# Mutating a minibinder against an HTH cro/C1-type protein

The target was an HTH cro/C1-type domain-containing protein from Pseudomonadota.

Target sequence: MRVKQATTLRPELATESQNLGLKLARLRMARGIKQVDAALRAGLSRNTAYRLERGDPGLAFGQILRYLDAIAPGQTLLDLLSENDPALTALETRERKRRVRDMSSAELKELDF

Starting binder: MPTIEEAYQRLYDFLLKATDGDEELAKNIADAFVNDVKEGPEAALNILFYAVYESEDASDEMYREARRYYEVFKRLLQ

In silico complex, binder last:
């Protein structure tokens, strides 16, 4: 069976799908839920949860809703897209603390490769 | 300088540890990273930081190791 090129999303729509996945990942992390646990709660494999958070457009819409319900019971899609959960402020702070300086060329040569 | 193949094998082994031995996931993360380094380097670093964040044994050393892979592949592929 042949698959038509018409299944490829326009770049703008692919970006929207990726943004949705990122918002799910950020909400999950803000609530302190590991990806493996969110997957388990949602009845998904960890690989499917990873693809979902990467914005894979081939996933079923119901899987997305199930995942949202697993990480934030009672939140609507509007809540997700609005990013109004107070926990997201704490996540921003943690992300800033993980900044590291760029490695110099000399430091890269010291790596064990 | 490592070859791309040598660097990929080391990256995969690192991700296999970070994913608690999940071979399929480790491969998917490695492939996504290599693809995104060519297309969007900032997003690519986040792929590795994500994997470390999800690791049960996440540590500052693992974040530094992830950054090393990003810098190596950035140079090898660009």
């Amino acid at each position: 069976m042949r698959v038509k090129q018409a299944t490829t999303l326009r770049p703008e729509l692919a970006t929207e799908s990726q943004n949705l996945g990122l918002k799910l990942a950020r909400l999950r992390m803000a609530r302190g839920i590991k990806q493996v646990d969110a997957a388990l709660r949602a009845g998904l494999s960890r690989n499917t949860a990873y693809r979902l958070e990467r914005g894979d457009p081939g996933l079923a819409f119901g899987q997305i809703l199930r995942y949202l319900d697993a990480i934030a019971p009672g939140q609507t899609l509007l809540d997700l897209l609005s990013e109004n959960d107070p926990a997201l402020t704490a996540l921003e702070t943690r992300e800033r603390k993980r900044r590291v300086r760029d490695m110099s060329s000399a430091e890269l040569k010291e790596l064990d490769f | 300088m490592p070859t791309i193949e040598e660097a990929y094998q080391r990256l995969y082994d690192f991700l296999l540890k970070a994913t608690d031995g999940d071979e399929e996931l480790a491969k998917n993360i490695a492939d996504a990273f290599v693809n995104d380094v060519k297309e969007g380097p900032e997003a690519a670093l986040n792929i590795l930081f994500y994997a470390v964040y999800e690791s049960e044994d996440a540590s500052d050393e693992m974040y530094r190791e992830a950054r090393r892979y990003y810098e190596v592949f950035k140079r090898l592929l660009q």

All structures and binding outcomes described here were predicted by computer, not measured.

1. Y50→F + Y69→M. Binder Y50 rested against target A25 and M29, and binder Y69 against target F113. Predicted affinity was essentially unchanged, so the starting design remained the reference. F50 lay against target L22 and M29, while M69 had no lasting contact. A ring without the hydroxyl apparently sufficed for the nonpolar patch around target M29.

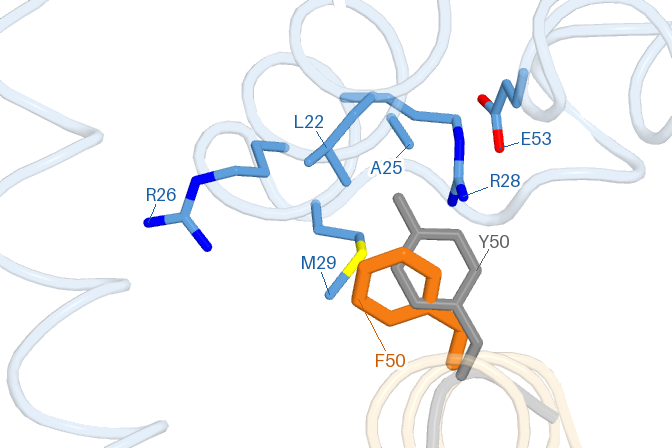
Y50→F near target L22, A25 and M29, with the old side chain gray, the new one orange and target residues blue. Dashes in these pictures mark polar contacts in a single prediction; the discussion ignores those that don't recur across predictions.

2. E24→R + E54→D. Binder E24 hydrogen-bonded to target N47, while binder E54 formed a salt bridge with target R28 and a hydrogen bond to the Q35 backbone. The mutant ranked lower and was dropped. It could not be placed reliably on the target, so the charge reversal, the shorter acid or both may have been responsible.

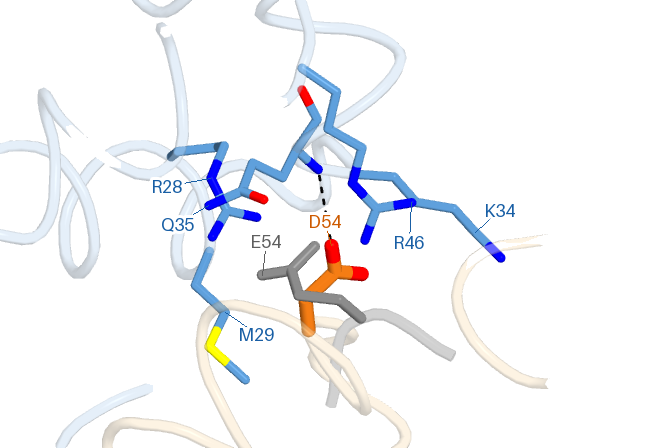
E54→D beside target R28, K34 and Q35.

3. R67→K + E71→D. Binder R67 made a salt bridge with target D102, and binder E71 sat near that same acid while touching target L108. The predicted effect was negative, and the reference stayed. No dependable binding geometry emerged. Since both charges were preserved, side-chain reach or shape may have mattered.

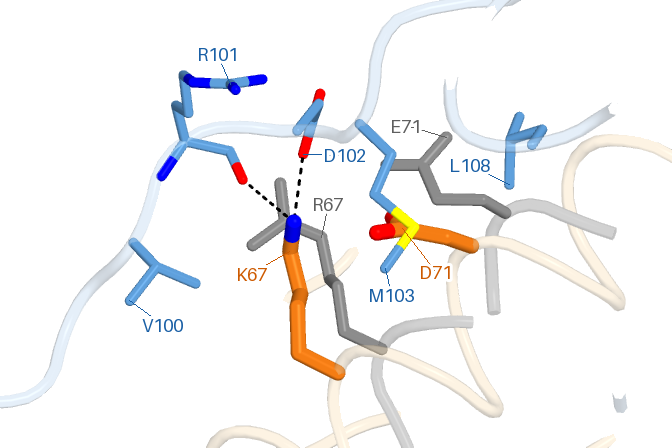
R67→K + E71→D near target D102, M103 and L108.

4. P2→R + E24→N. Binder P2 lay against target F113, and binder E24 hydrogen-bonded to target N47. Predicted affinity decreased, and neither mutation was kept. The modelled complex was too uncertain to show why.

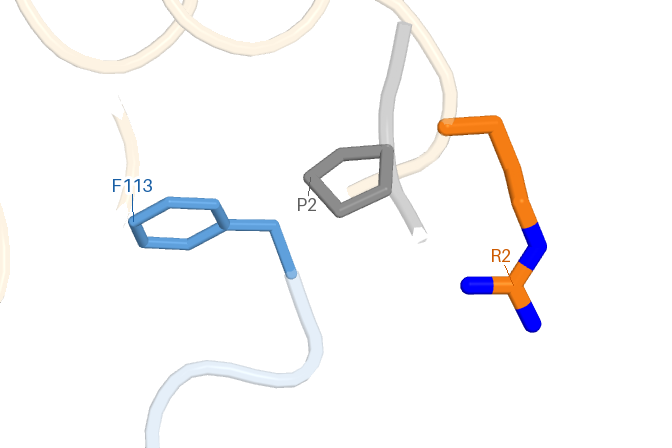
P2→R next to target F113.

5. Y53→I + E71→Y. Binder Y53 touched target M29 and made a backbone hydrogen bond to K34, while binder E71 lay by target D102 and L108. The mutant ranked about level with the reference and was not adopted. I53 had no steady partner, but Y71 touched target M103 and hydrogen-bonded to the R101 backbone. The binder shifted and lost its salt bridge to target D102, so gains and losses may have cancelled.

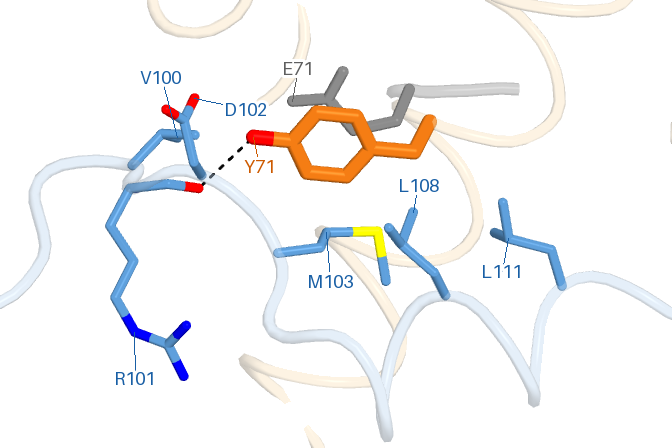
E71→Y among target R101, D102, M103 and L108.

6. L25→A. Binder L25, in helix 2, nestled against target R46 and Y50. Predicted affinity decreased sharply, so leucine stayed. The mutant had no reliable placement. Alanine probably left too little nonpolar surface to cover the target's tyrosine ring and arginine stem.

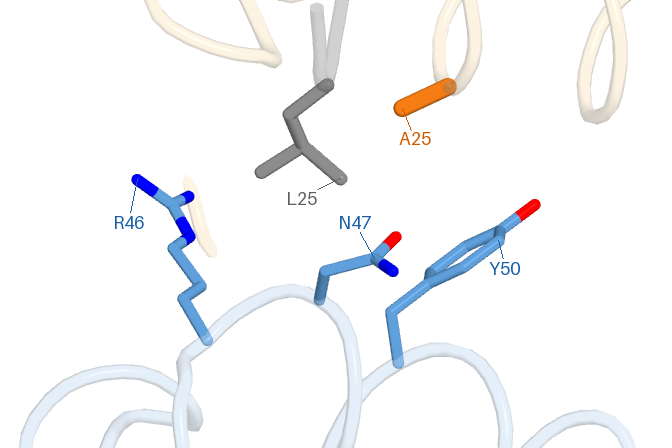
L25→A facing target R46, N47 and Y50.

7. E24→N. Binder E24, which touched and hydrogen-bonded to target N47, was now changed alone. The mutant ranked lower and was set aside. N24 only grazed target N47, and the salt bridge from binder E54 to target R28 disappeared. Glutamate's reach and charge together probably suited this site, which could also help explain mutants 2 and 4.

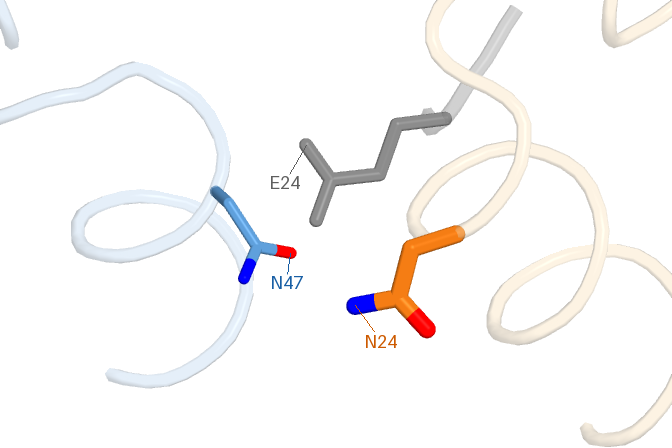
E24→N beside target N47.

8. F49→Y + E54→D. In helix 3, binder F49 had no stable contact, while E54 engaged target R28 and Q35. The predicted effect was positive, and this mutant became the reference. Y49 lay against target M29, E95 and R98 and hydrogen-bonded to E95. D54 kept the bond to the target Q35 backbone and touched K34, although the salt bridges to target R28 and D102 were lost. The new hydroxyl was a plausible source of the gain, but neither mutation was tested alone.

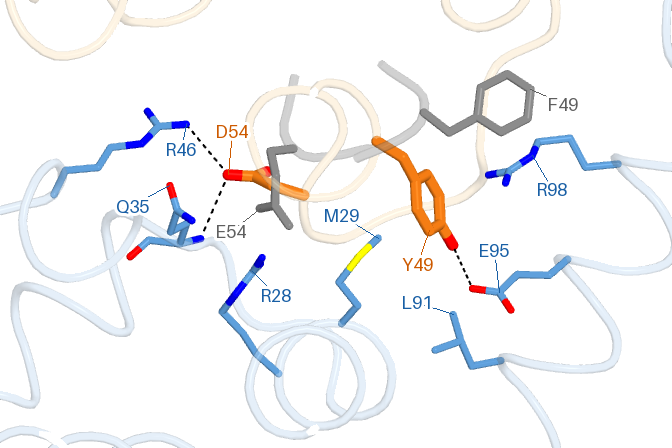
F49→Y + E54→D with target R28, M29, Q35, E95 and R98.

9. R10→Q + Y49→L. Binder R10 leaned on target F113, and binder Y49 on target M29, E95 and R98. The mutant ranked far lower and was discarded. Its position on the target was unresolved. Losing the tyrosine's ring and hydroxyl may have hurt, though so may losing the arginine.

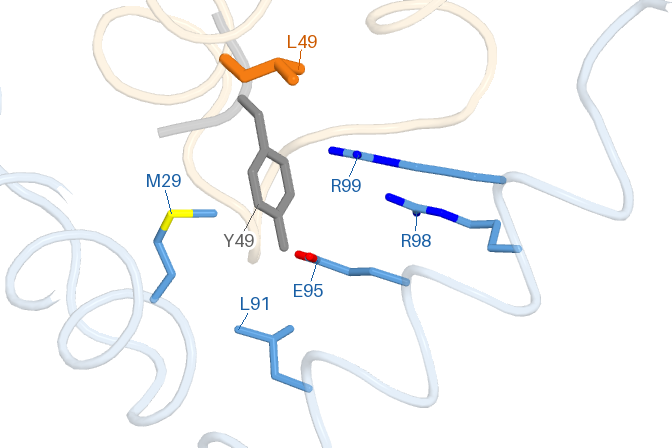
Y49→L near target M29, E95 and R98.

10. A32→D. Binder A32, in helix 2, only brushed target Y50 and R54. Predicted affinity increased, and D32 joined the reference. The aspartate hydrogen-bonded to target Y50 and formed a salt bridge with R54, probably helping by reaching polar groups that alanine could not use. Elsewhere, the salt bridge to target D102 returned, while hydrogen bonds from binder E24 and Y50 were lost.

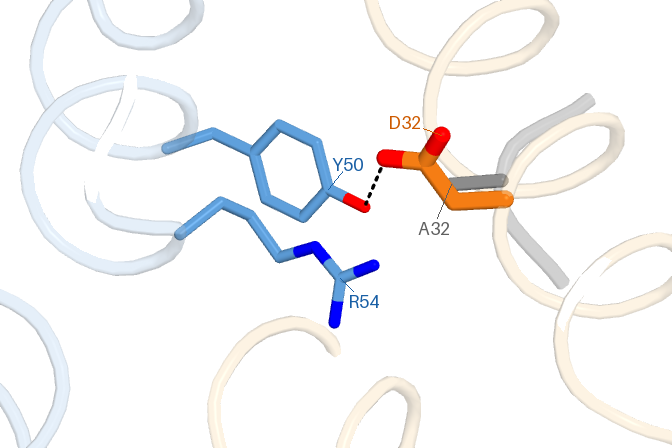
A32→D facing target Y50 and R54.

11. A51→V + E71→R. Binder A51 touched target Y50 and made a backbone hydrogen bond to R46, while binder E71 now rested on target M103. The predicted effect was neutral, leaving the reference in place. Both new residues kept those contacts, suggesting room for valine at position 51 and little charge preference at 71.

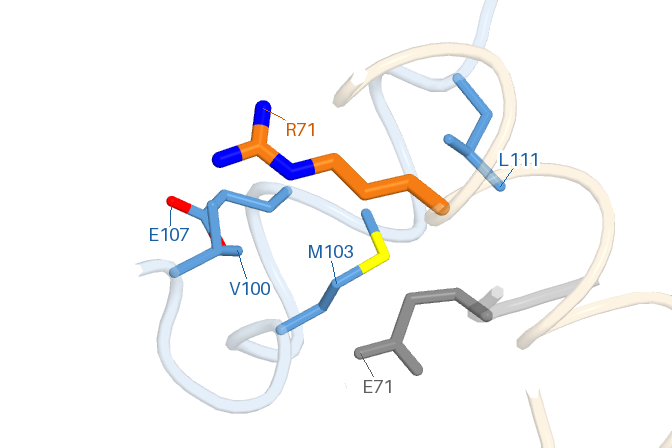
E71→R near target M103, E107 and L111.

12. I29→L + V72→K. Binder I29 contacted target Y50, and binder V72 sat against target L111 and F113. A large decrease in predicted affinity ruled the pair out. L29 still reached target Y50, whereas K72 kept target F113 but lost L111. A charge in that hydrophobic patch was a likely cost, although the altered branching at position 29 may have contributed.

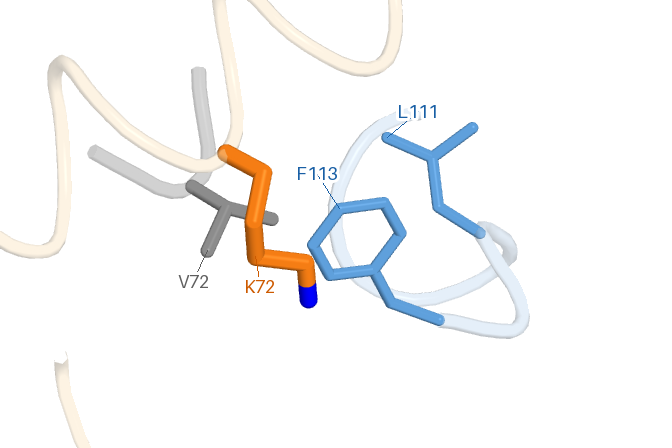
V72→K beside target L111 and F113.

13. D32→F + E56→N. Binder D32 bonded to target Y50 and R54, while E56, in a binder loop, had no regular partner. The ranking hardly moved, and the reference was retained. F32 lay against the same target residues, and N56 remained unengaged. The binder shifted, gaining hydrogen bonds to target R99 and the M29 backbone. Aromatic packing may have made up for the aspartate's lost polar bonds.

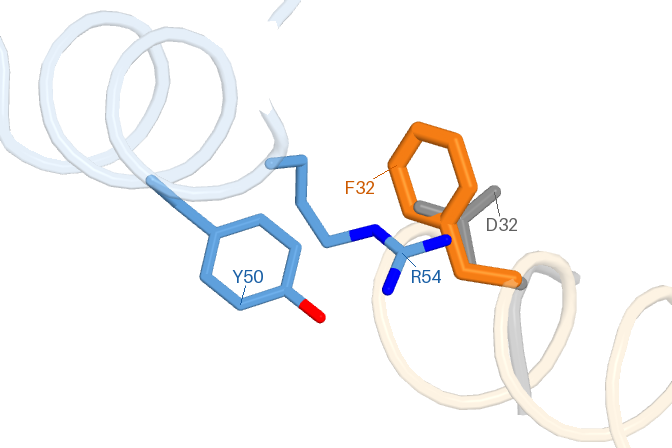
D32→F against target Y50 and R54.

14. D36→E + D57→N. Binder D36 formed a salt bridge with target R54, and binder loop residue D57 had no persistent contact. This mutant ranked higher and became the reference. E36 kept the bridge, and N57 stayed free of the target. The binder moved, gaining hydrogen bonds to target N47, R26 and the M29 backbone while giving up some helix 3 packing. The longer acid may have allowed a better seating, but removing the loop's charge could also have helped.

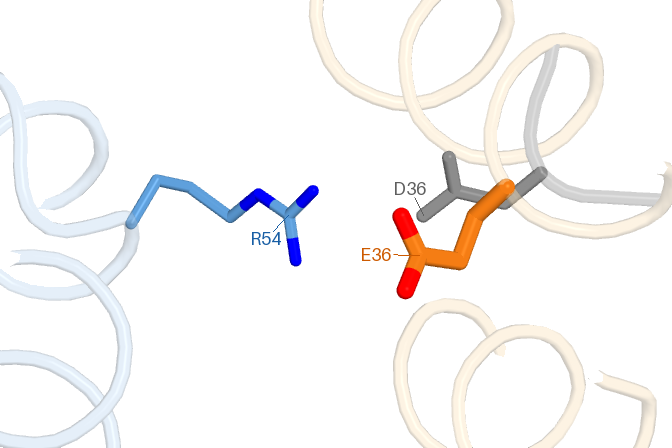
D36→E next to target R54.

15. E39→R + A58→P. Neither binder E39, in helix 2, nor A58, in a loop, consistently met the target. Predicted affinity held roughly steady, and the reference did not change. The new residues were also out of steady contact. A shift of the binder exchanged some helix 3 contacts for others, apparently of similar worth.

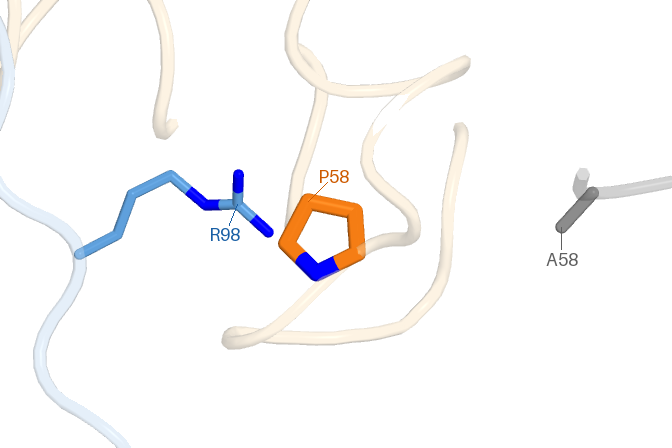
A58→P near target R98, with the old binder overlaid on the new pose.

16. D54→W + R75→I. In the reference, binder D54 now formed a salt bridge with target R28 as well as bonding to the Q35 backbone, and binder R75 touched target L108. The predicted effect was strongly negative, and both mutations were rejected. No trustworthy arrangement was found. Bulky tryptophan probably suited this polar site poorly, though its effect was not separated from that of I75.

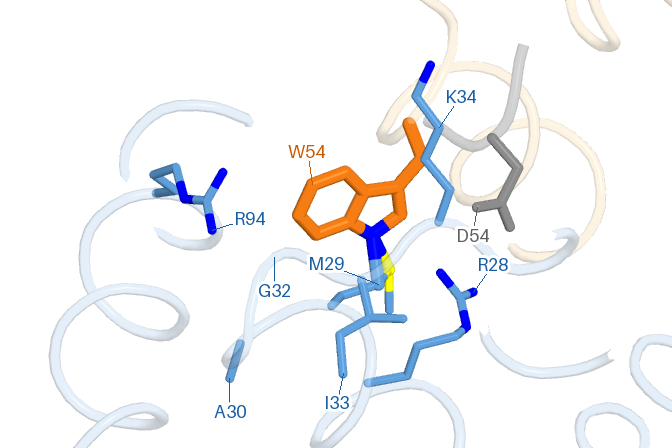
D54→W among target R28, M29, I33 and K34.

17. D32→I + R67→I. Binder D32 bonded to target Y50 and R54, while binder R67 only skimmed target R98, R99, D102 and M103. The mutant ranked far lower and was not kept. I32 touched target Y50 but not R54, and I67 had no stable contact. Since both aspartate and phenylalanine had engaged target R54, losing it was a plausible cause, as was removing a positive charge near target D102.

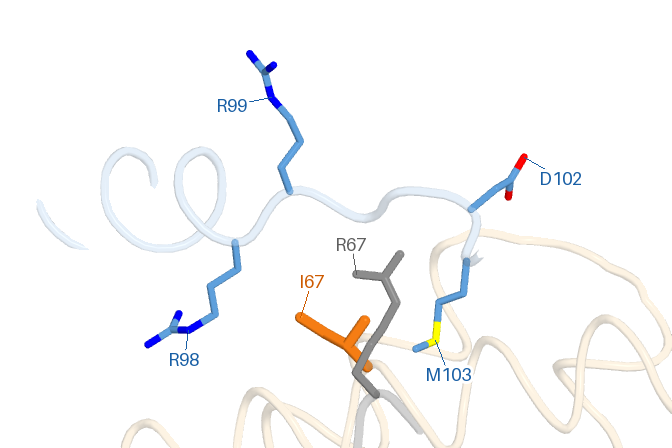
R67→I near target R98, R99, D102 and M103.

The best design overall was mutant 14, which carried A32→D + D36→E + F49→Y + E54→D + D57→N. It ranked far higher than the starting binder, and its interface was predicted with confidence.

Final binder: MPTIEEAYQRLYDFLLKATDGDEELAKNIADDFVNEVKEGPEAALNILYYAVYDSENASDEMYREARRYYEVFKRLLQ

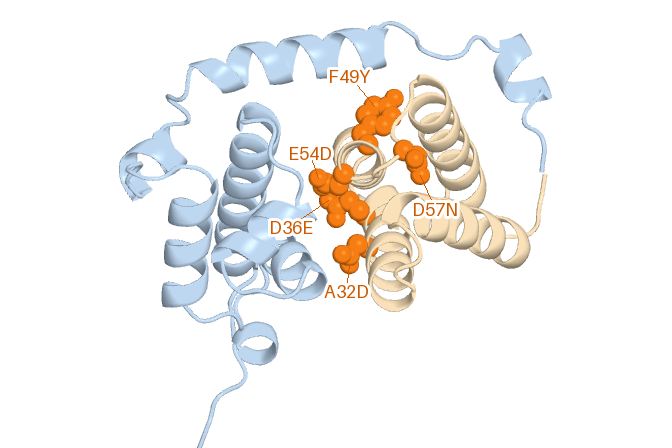
The final complex, with the target pale blue, the binder pale orange and side chains that differ from the start as orange spheres.

On binder helix 2, the predictions favored nonpolar packing flanked by acids. Single mutations gave the clearest evidence: leucine at 25 against target R46 and Y50, glutamate at 24 for target N47, and aspartate at 32 for target Y50 and R54. In paired mutants, phenylalanine at 32 was tolerated, and glutamate at 36, also facing target R54, accompanied a gain.

On helix 3, where the evidence came only from pairs, the favored design had tyrosine at 49 against target R98, an aromatic ring at 50 against target L22 and M29, and an acid at 54 for target R28 and Q35. On helix 4, it kept nonpolar V72 against target L111 and F113, while position 71 accepted glutamate, tyrosine or arginine.

The predictions argued against trimming binder L25 to alanine or replacing E24 with asparagine. With less certainty about the individual mutations, they also disfavored isoleucine at binder position 32, leucine at 49, tryptophan at 54, lysine at 72 and replacing R67.